# Swapping side chains on a minibinder for a 2'-5' RNA ligase family protein

The target is a 2'-5' RNA ligase family protein from Clavibacter, possibly a single domain of it. Its site combines strands, helices and loops, which a 69-residue minibinder meets with a strand, three helices and loops of its own. All structures and outcomes here are computed predictions, unverified by experiment.

Target sequence: MWRALADAGIPSLADHAGTTNRPHVTLLAAHGLGGSGDDAVRGIVASAPLPTLRLGGLLVFGVPPRGLVLARQVVVDEALLALHGRIHAAVDSSLAEPTADGDDADDDGDPVEVVPHTRPGSWTPHVSLALRLTTEQLGEAVAALGRMDPLDAPAAGLRRWDPRDRTTTELA

Starting binder: QRSAADYTYLALPLLPSPDDPNESEVEREMRRLIELFLAKGDYAAAKAVRRLLYGDGYGDGYADAYADQ

Folding the sequences together gives this model.
């Protein structure tokens, strides 16, 4: 079994090159966003403790035949909802400043675009477990996970990932 | 045109603690999925889960599922 994994080019479970894609809950996704809102976000998270994330059951996103995503639900409680809304308001305010430079525009010069399903009112918080599943793979995954008891998971911080330079910036 | 790999993310990482078994249940769940797919010979799926758990980069399942729509 392990030899078949190496022959297929899949690294061993103990062999990993990076740590940026660990389990996480996305609060906001955007195209073209840089660091112009970082100080405002730091102020928010300095003023109150980060919430404990309450994991519930399983969620499925996407479309067949191979776009299905299995995720663990995060319960939207008052503290998480408040943090989410404040983060979006801070980013929106930073983008509205009259002297903002092109650092917060994509490579084509288009305006920053917040991904709509991460915005307040449309947000379904989750922790992704598997991507690009077929329906058959999804059924097998659900069966293998078995009983999904509620789980409390502390947040380790708040980070911004910048895809242009492939860095994380710690904001809490 | 837009891909989930091209997004900036603001996110709350879960606290990874290899010395604290109460904080590693999500990682345990993802390792169970890797083992399942390896046992079935589905190495592409195992690699995809492994990339979420240990990978270089950043991904979000919701954004990735709909980015190519």
């Amino acid at each position: 079994m392990w030899r078949a994994l190496a022959d297929a080019g899949i690294p061993s479970l103990a062999d990993h090159a990076g740590t940026t894609n660990r389990p996480h809950v996305t609060l906001l996704a955007a195209h073209g966003l840089g660091g112009s809102g970082d100080d405002a976000v730091r102020g928010i998270v300095a003023s109150a403790p980060l919430p404990t994330l309450r994991l519930g059951g399983l969620l499925v996103f996407g479309v067949p035949p191979r776009g299905l995503v299995l995720a663990r639900q995060v319960v939207v409680d008052e503290a998480l909802l408040a943090l989410h809304g404040r983060i979006h308001a801070a980013v929106d305010s930073s983008l509205a400043e009259p002297t903002a430079d092109g650092d917060d525009a994509d490579d084509d010069g288009d305006p920053v675009e917040v991904v709509p399903h991460t915005r307040p009112g449309s947000w379904t918080p989750h922790v992704s477990l598997a991507l690009r599943l077929t329906t058959e793979q999804l059924g097998e995954a659900v069966a293998a996970l078995g009983r999904m008891d509620p789980l409390d998971a502390p947040a380790a911080g708040l980070r911004r990932w910048d895809p242009r330079d492939r860095t994380t910036t710690e904001l809490a | 045109q837009r891909s989930a790999a091209d997004y900036t993310y603001l996110a709350l990482p879960l606290l990874p603690s290899p010395d604290d078994p109460n904080e590693s249940e999500v990682e345990r769940e993802m390792r169970r999925l890797i083992e399942l797919f390896l046992a079935k010979g589905d190495y592409a799926a195992a690699k995809a889960v492994r990339r979420l758990l240990y990978g270089d980069g950043y991904g979000d399942g919701y954004a990735d599922a709909y980015a190519d729509q």

Each trial modifies the incumbent, the best design so far. Swapped residues belong to the binder, and the partners they touch belong to the target.

## Trial 1: V26I and Y58D

V26, in the first helix, touches target P23, while loop residue Y58 contacts H24 and W161. With both swaps, predicted association is favored over the starting design, and both carry forward.

I26 adds L55, R72 and L151, whereas D58 trades the ring's contacts for a backbone hydrogen bond to N21. Fuller hydrophobic packing by isoleucine may explain the gain, though neither swap is tested alone.

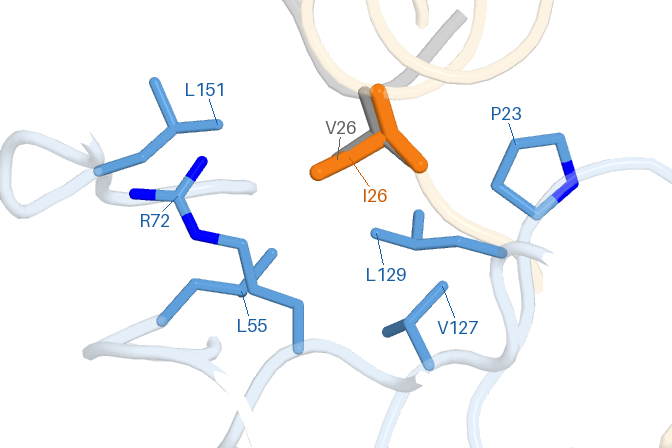
V26I near target P23, L55 and L151, with the old side chain gray, the new orange and target residues blue. Throughout, dashed lines are the polar contacts of just the one model drawn; the discussion ignores those that don't recur across predictions.

## Trial 2: R2N, L14R and L36F

Loop residue R2 forms salt bridges with target D106 and E113. L14, just past the strand, nestles among P23, L53 and V127, and helical L36 touches E140 and A144. Once the swaps are introduced, modelled binding becomes far weaker.

The binder shifts, N2 loses the bridges, and R14 ends up beside positively charged target R22. F36 keeps the same partners, making the other swaps likelier causes.

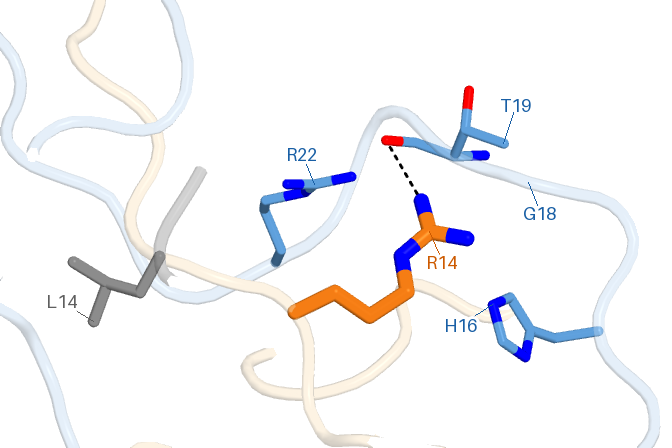
L14R near target H16 and R22, with the old binder overlaid on the new pose.

## Trial 3: R50M, G55Y and G59A

R50, in the second helix, touches target I10 and P11. In the following loop, G55 hydrogen-bonds to N21 and G59 grazes it. The variant's predicted affinity decreases.

M50 and Y55 both reach L13, but nearby backbone bonds to the target disappear. The loop may need glycine's flexibility.

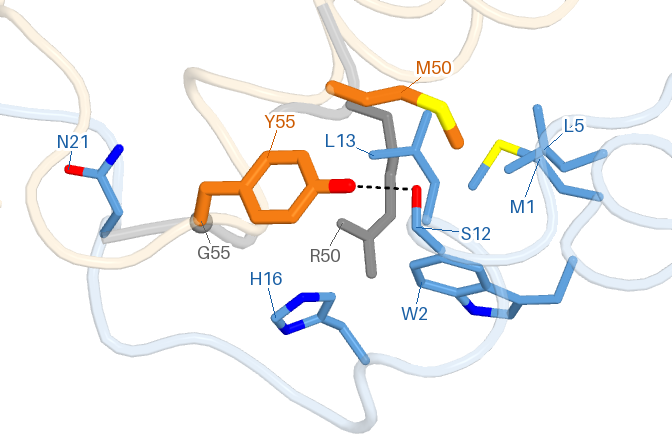
R50M and G55Y with target L5, L13, H16 and N21.

## Trial 4: L12I and R51Q

Strand residue L12 sits among target L27, L83, A155 and L158, and helical R51 bonds to N21 through its backbone. Computed affinity shows no real departure from the incumbent, which stays.

I12 retains its strand pairing but loses L83 and L158, and Q51 has no lasting contact. The preserved pairing may cushion these losses.

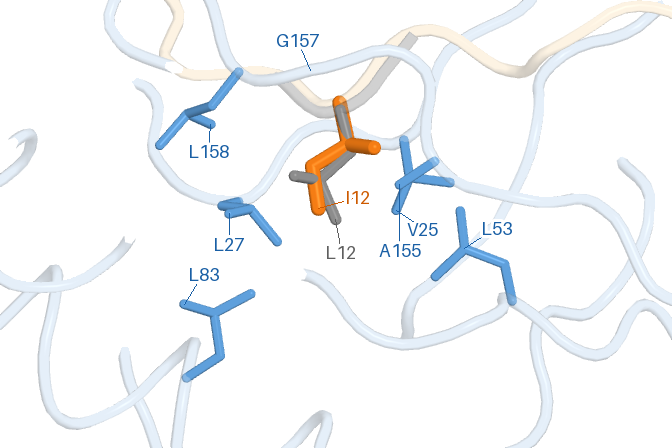
L12I with target V25, L27 and A155.

## Trial 5: S3W and Y9W

S3, in the opening loop, has no regular partner, while strand residue Y9 touches target A29 and W161. These swaps are predicted to be neutral and are not kept.

W3 stays unengaged, and W9 adds T20 and H24. Position 9 apparently has room for a larger ring.

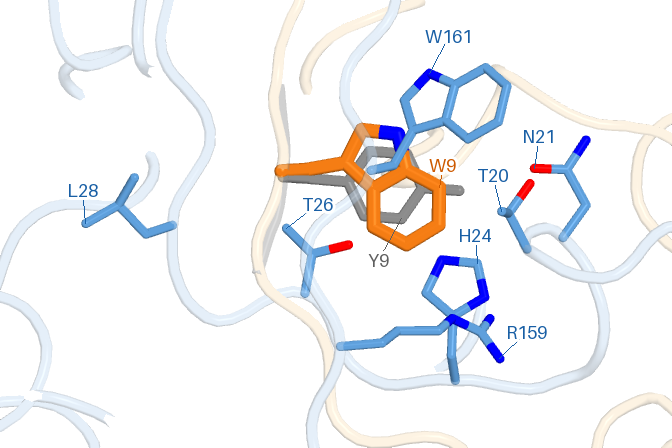
Y9W with target T20, H24 and W161.

## Trial 6: T8W, L12M and L38V

On the strand, T8 pairs with target A30 and L12 with V25, while helical L38 touches L5. Expected affinity is neither gained nor lost, so the incumbent stands.

W8 spreads onto D162, P163 and R164, M12 adds target L53, and V38 keeps L5. Extra contacts do not automatically improve a design.

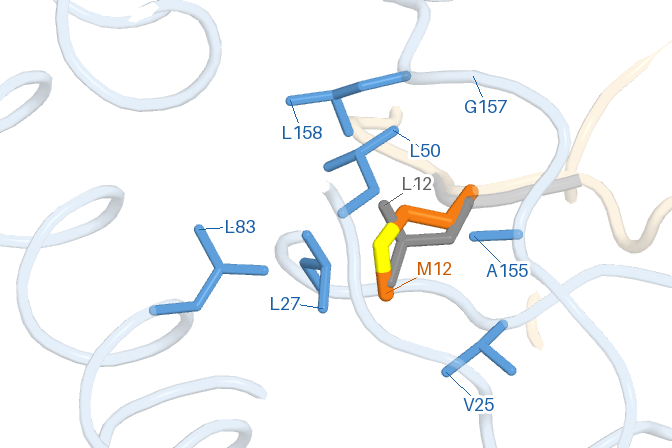
L12M with target L27, L83 and L158.

## Trial 7: D6W, A11R and A65G

Strand residue A11 lies against target H24. Loop residue D6 brushes H31, and helical A65 brushes F61. For this variant, predicted association is strongly disfavored.

W6 finds R164, G65 remains marginal, and R11 hydrogen-bonds to H24, but bonds to target N21 and R22 vanish elsewhere. The long arginine may disturb that neighborhood, and glycine may weaken the third helix.

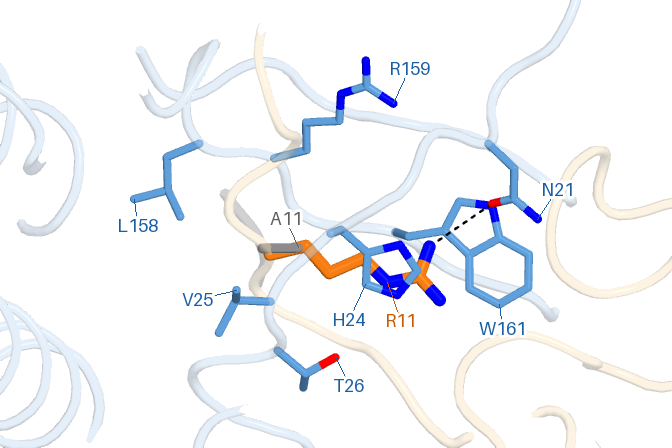
A11R with target H24, R159 and W161.

## Trial 8: L10M and K47A

Strand residue L10 pairs with target L27 and L28, and helical K47 touches I10. With these swaps, modelled binding is neither tighter nor weaker, and neither is kept.

M10 preserves the pairing and reaches V41, V91 and L171, while A47 loses contact. Methionine seems a workable hydrophobic substitute.

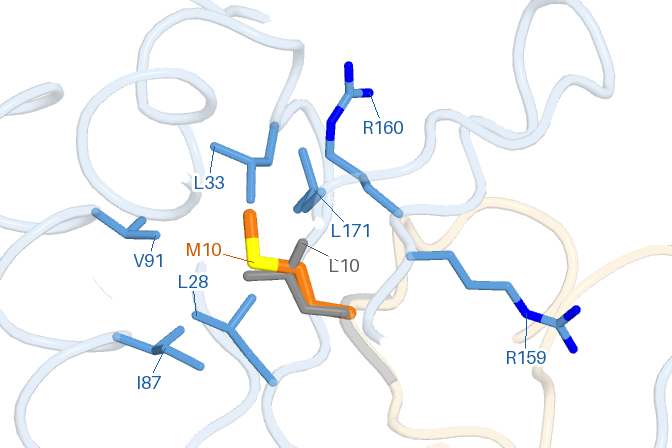
L10M with target L28, V91 and L171.

## Trial 9: A11L, E27Q and R31L

A11 pairs with the backbone of target R159. In the first helix, E27 forms a salt bridge with R22 and R31 skims L13. The variant's computed affinity drops sharply.

The binder moves, L11 loses its pairing, Q27 loses the bridge, and L31 only grazes M1. Together with trial 7, this suggests little room at position 11, although both variants also lose the R22 bridge.

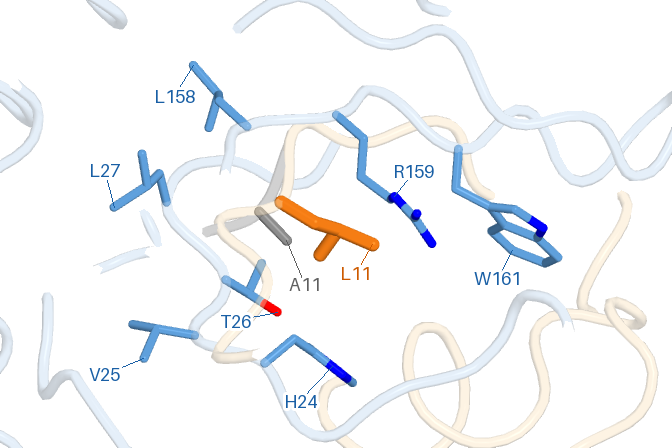
A11L with target H24, T26 and R159.

## Trial 10: Y7D, L33Q and L38F

Loop residue Y7 touches target A30, H31 and V115. In the first helix, L33 meets L129, A141 and L145, and L38 meets L5. The affinity prediction is a steep decline from the incumbent.

D7 keeps only A30 and Q33 only A141, while F38 still touches L5. A polar amide probably suits the greasy patch around binder position 33 poorly, though the other swaps may contribute.

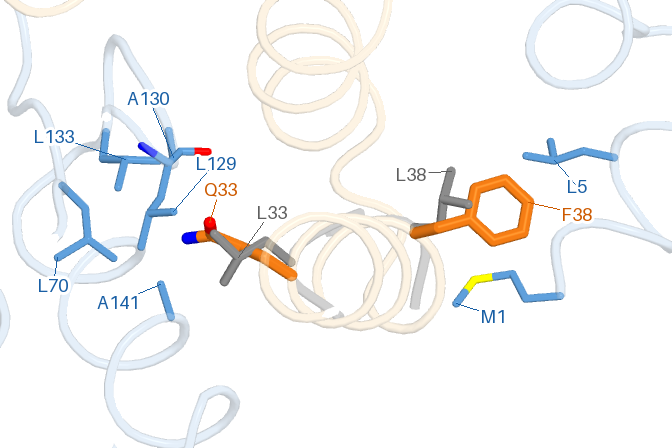
L33Q and L38F with target L5, L129 and A141.

## Trial 11: Y7R, D56Q and D58Y

All three sit in loops. Y7 rests on target H31 and V115, D56 hydrogen-bonds to T19 and T20, and D58's backbone bonds to N21. The swaps are predicted to benefit binding, and all carry forward.

R7 hydrogen-bonds to H31, and Q56 reaches W161 and R166. The restored Y58 lies against H24 and W161 and bonds to R159. Its ring plausibly helps, hinting that trial 1 improved despite Y58D.

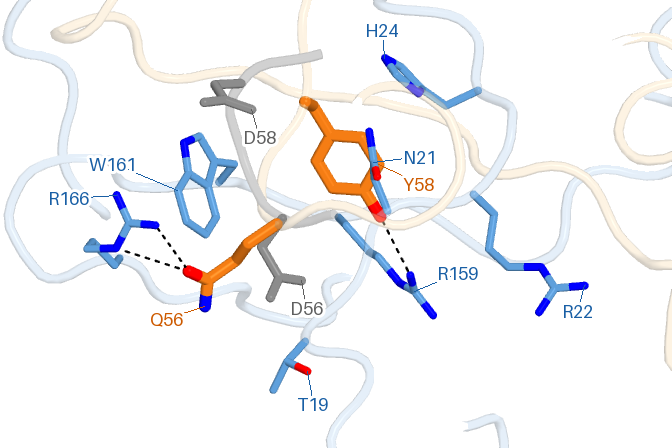
D56Q and D58Y with target H24, R159, W161 and R166.

## Trial 12: L15A, P16F and R50H

In the loop after the strand, L15 touches target P154 through A156, and P16 touches R22. R50 now bonds to G9's backbone. As a result of the swaps, predicted affinity is gained, giving a new incumbent.

A15 keeps its backbone bond to P154, F16 rests on R22, and H50 meets L5. Binder L53 regains a backbone bond to target R22, which may help, but the contacts single out no swap.

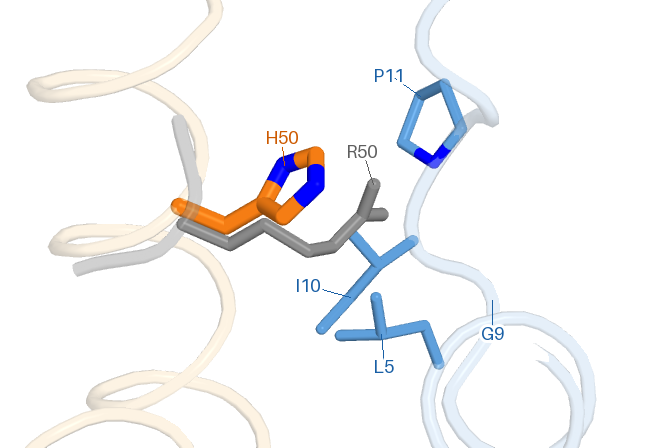
R50H with target L5, G9, I10 and P11.

## Trial 13: L10E, L53F and Y62R

L10 pairs with target L27 and L28, second-helix L53 bonds to R22, and third-helix Y62 touches F61 and H117. Modelled association is heavily disfavored relative to the incumbent.

The binder repositions, with E10 pairing instead with R159 and forming a salt bridge there. F53 keeps only P23, and R62 disengages. Putting charges at two packing positions is the likely cost.

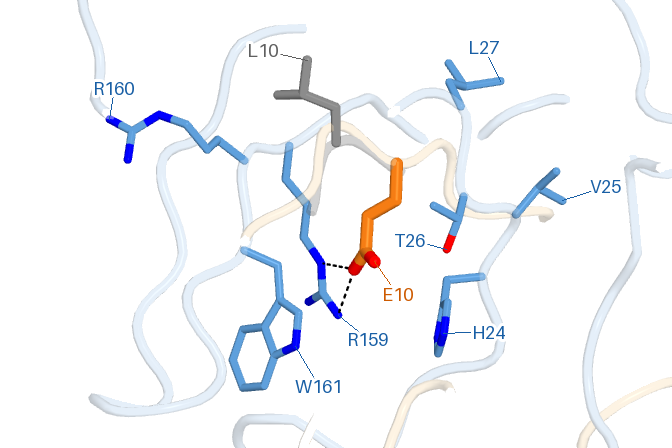
L10E with target H24, R159 and W161.

## Trial 14: Q1R, I26K and A48M

Terminal Q1 has no stable partner, I26 touches target P23, L55 and L151, and helical A48 grazes L131 and R132. Once the swaps are in, expected binding becomes much weaker.

R1 gains a salt bridge to D110 and M48 settles against L131 and R132, but K26 retains only L55. A charge in this hydrophobic pocket probably outweighs those additions.

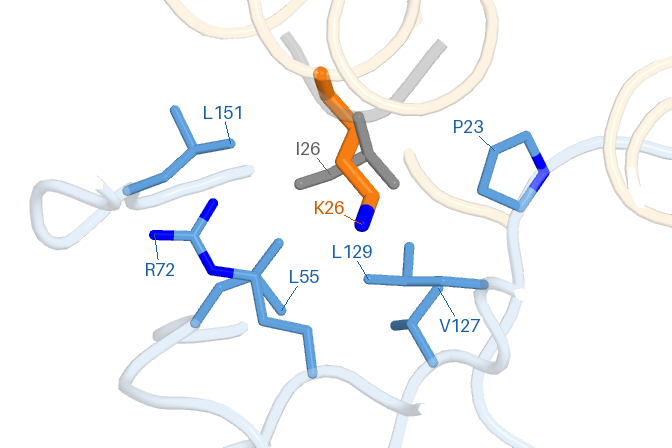
I26K with target P23, L55 and L151.

## Trial 15: L10M and G57A

L10 lies against target L28 and R160, and loop residue G57 bonds to N21. The variant's predicted affinity decreases.

M10 repeats its trial 8 contacts and A57 touches W161, but binder L53 and Y58 lose backbone bonds to the target. Since L10M appeared tolerated earlier, G57A is the likelier cause, perhaps by restricting the loop.

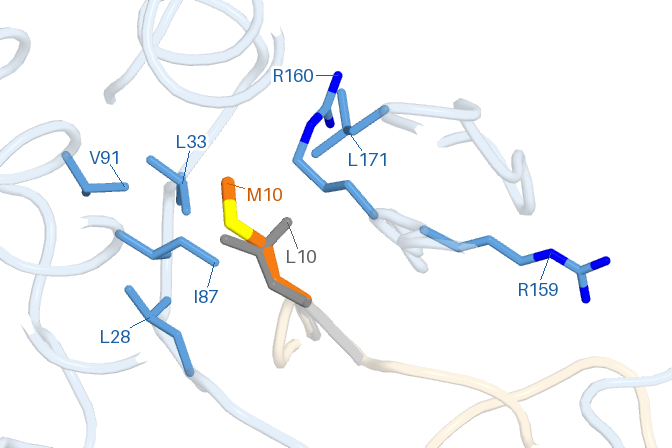
L10M with target V91, R160 and L171.

## What this target wants

The best design comes from trial 12 and is predicted to bind far better than the start. It carries Y7R, L15A, P16F, V26I, R50H and D56Q, with position 58 back to tyrosine.

Final binder: QRSAADRTYLALPLAFSPDDPNESEIEREMRRLIELFLAKGDYAAAKAVHRLLYGQGYGDGYADAYADQ

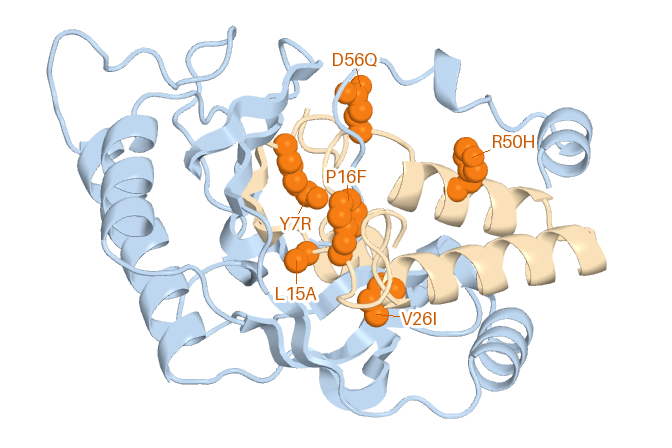
The final complex, with the target pale blue, the binder pale orange and changed side chains as orange spheres.

The predictions favor a binder whose residues 8 to 13 pair with the target's backbone, with an aromatic ring at 9, hydrophobic side chains at 10 and 12, and a small alanine at 11. They also favor nonpolar packing from binder L14, I26 and L33, rings at 58 and 62, and salt bridges from R2 and E27.

Because the swaps came in groups, these preferences are inferences. The predictions argue against bulk at 11, charged or polar replacements at the hydrophobic positions, and replacing the loop glycines at 55, 57 and 59. Preserving backbone hydrogen bonds appears to matter more than adding contacts at the edges.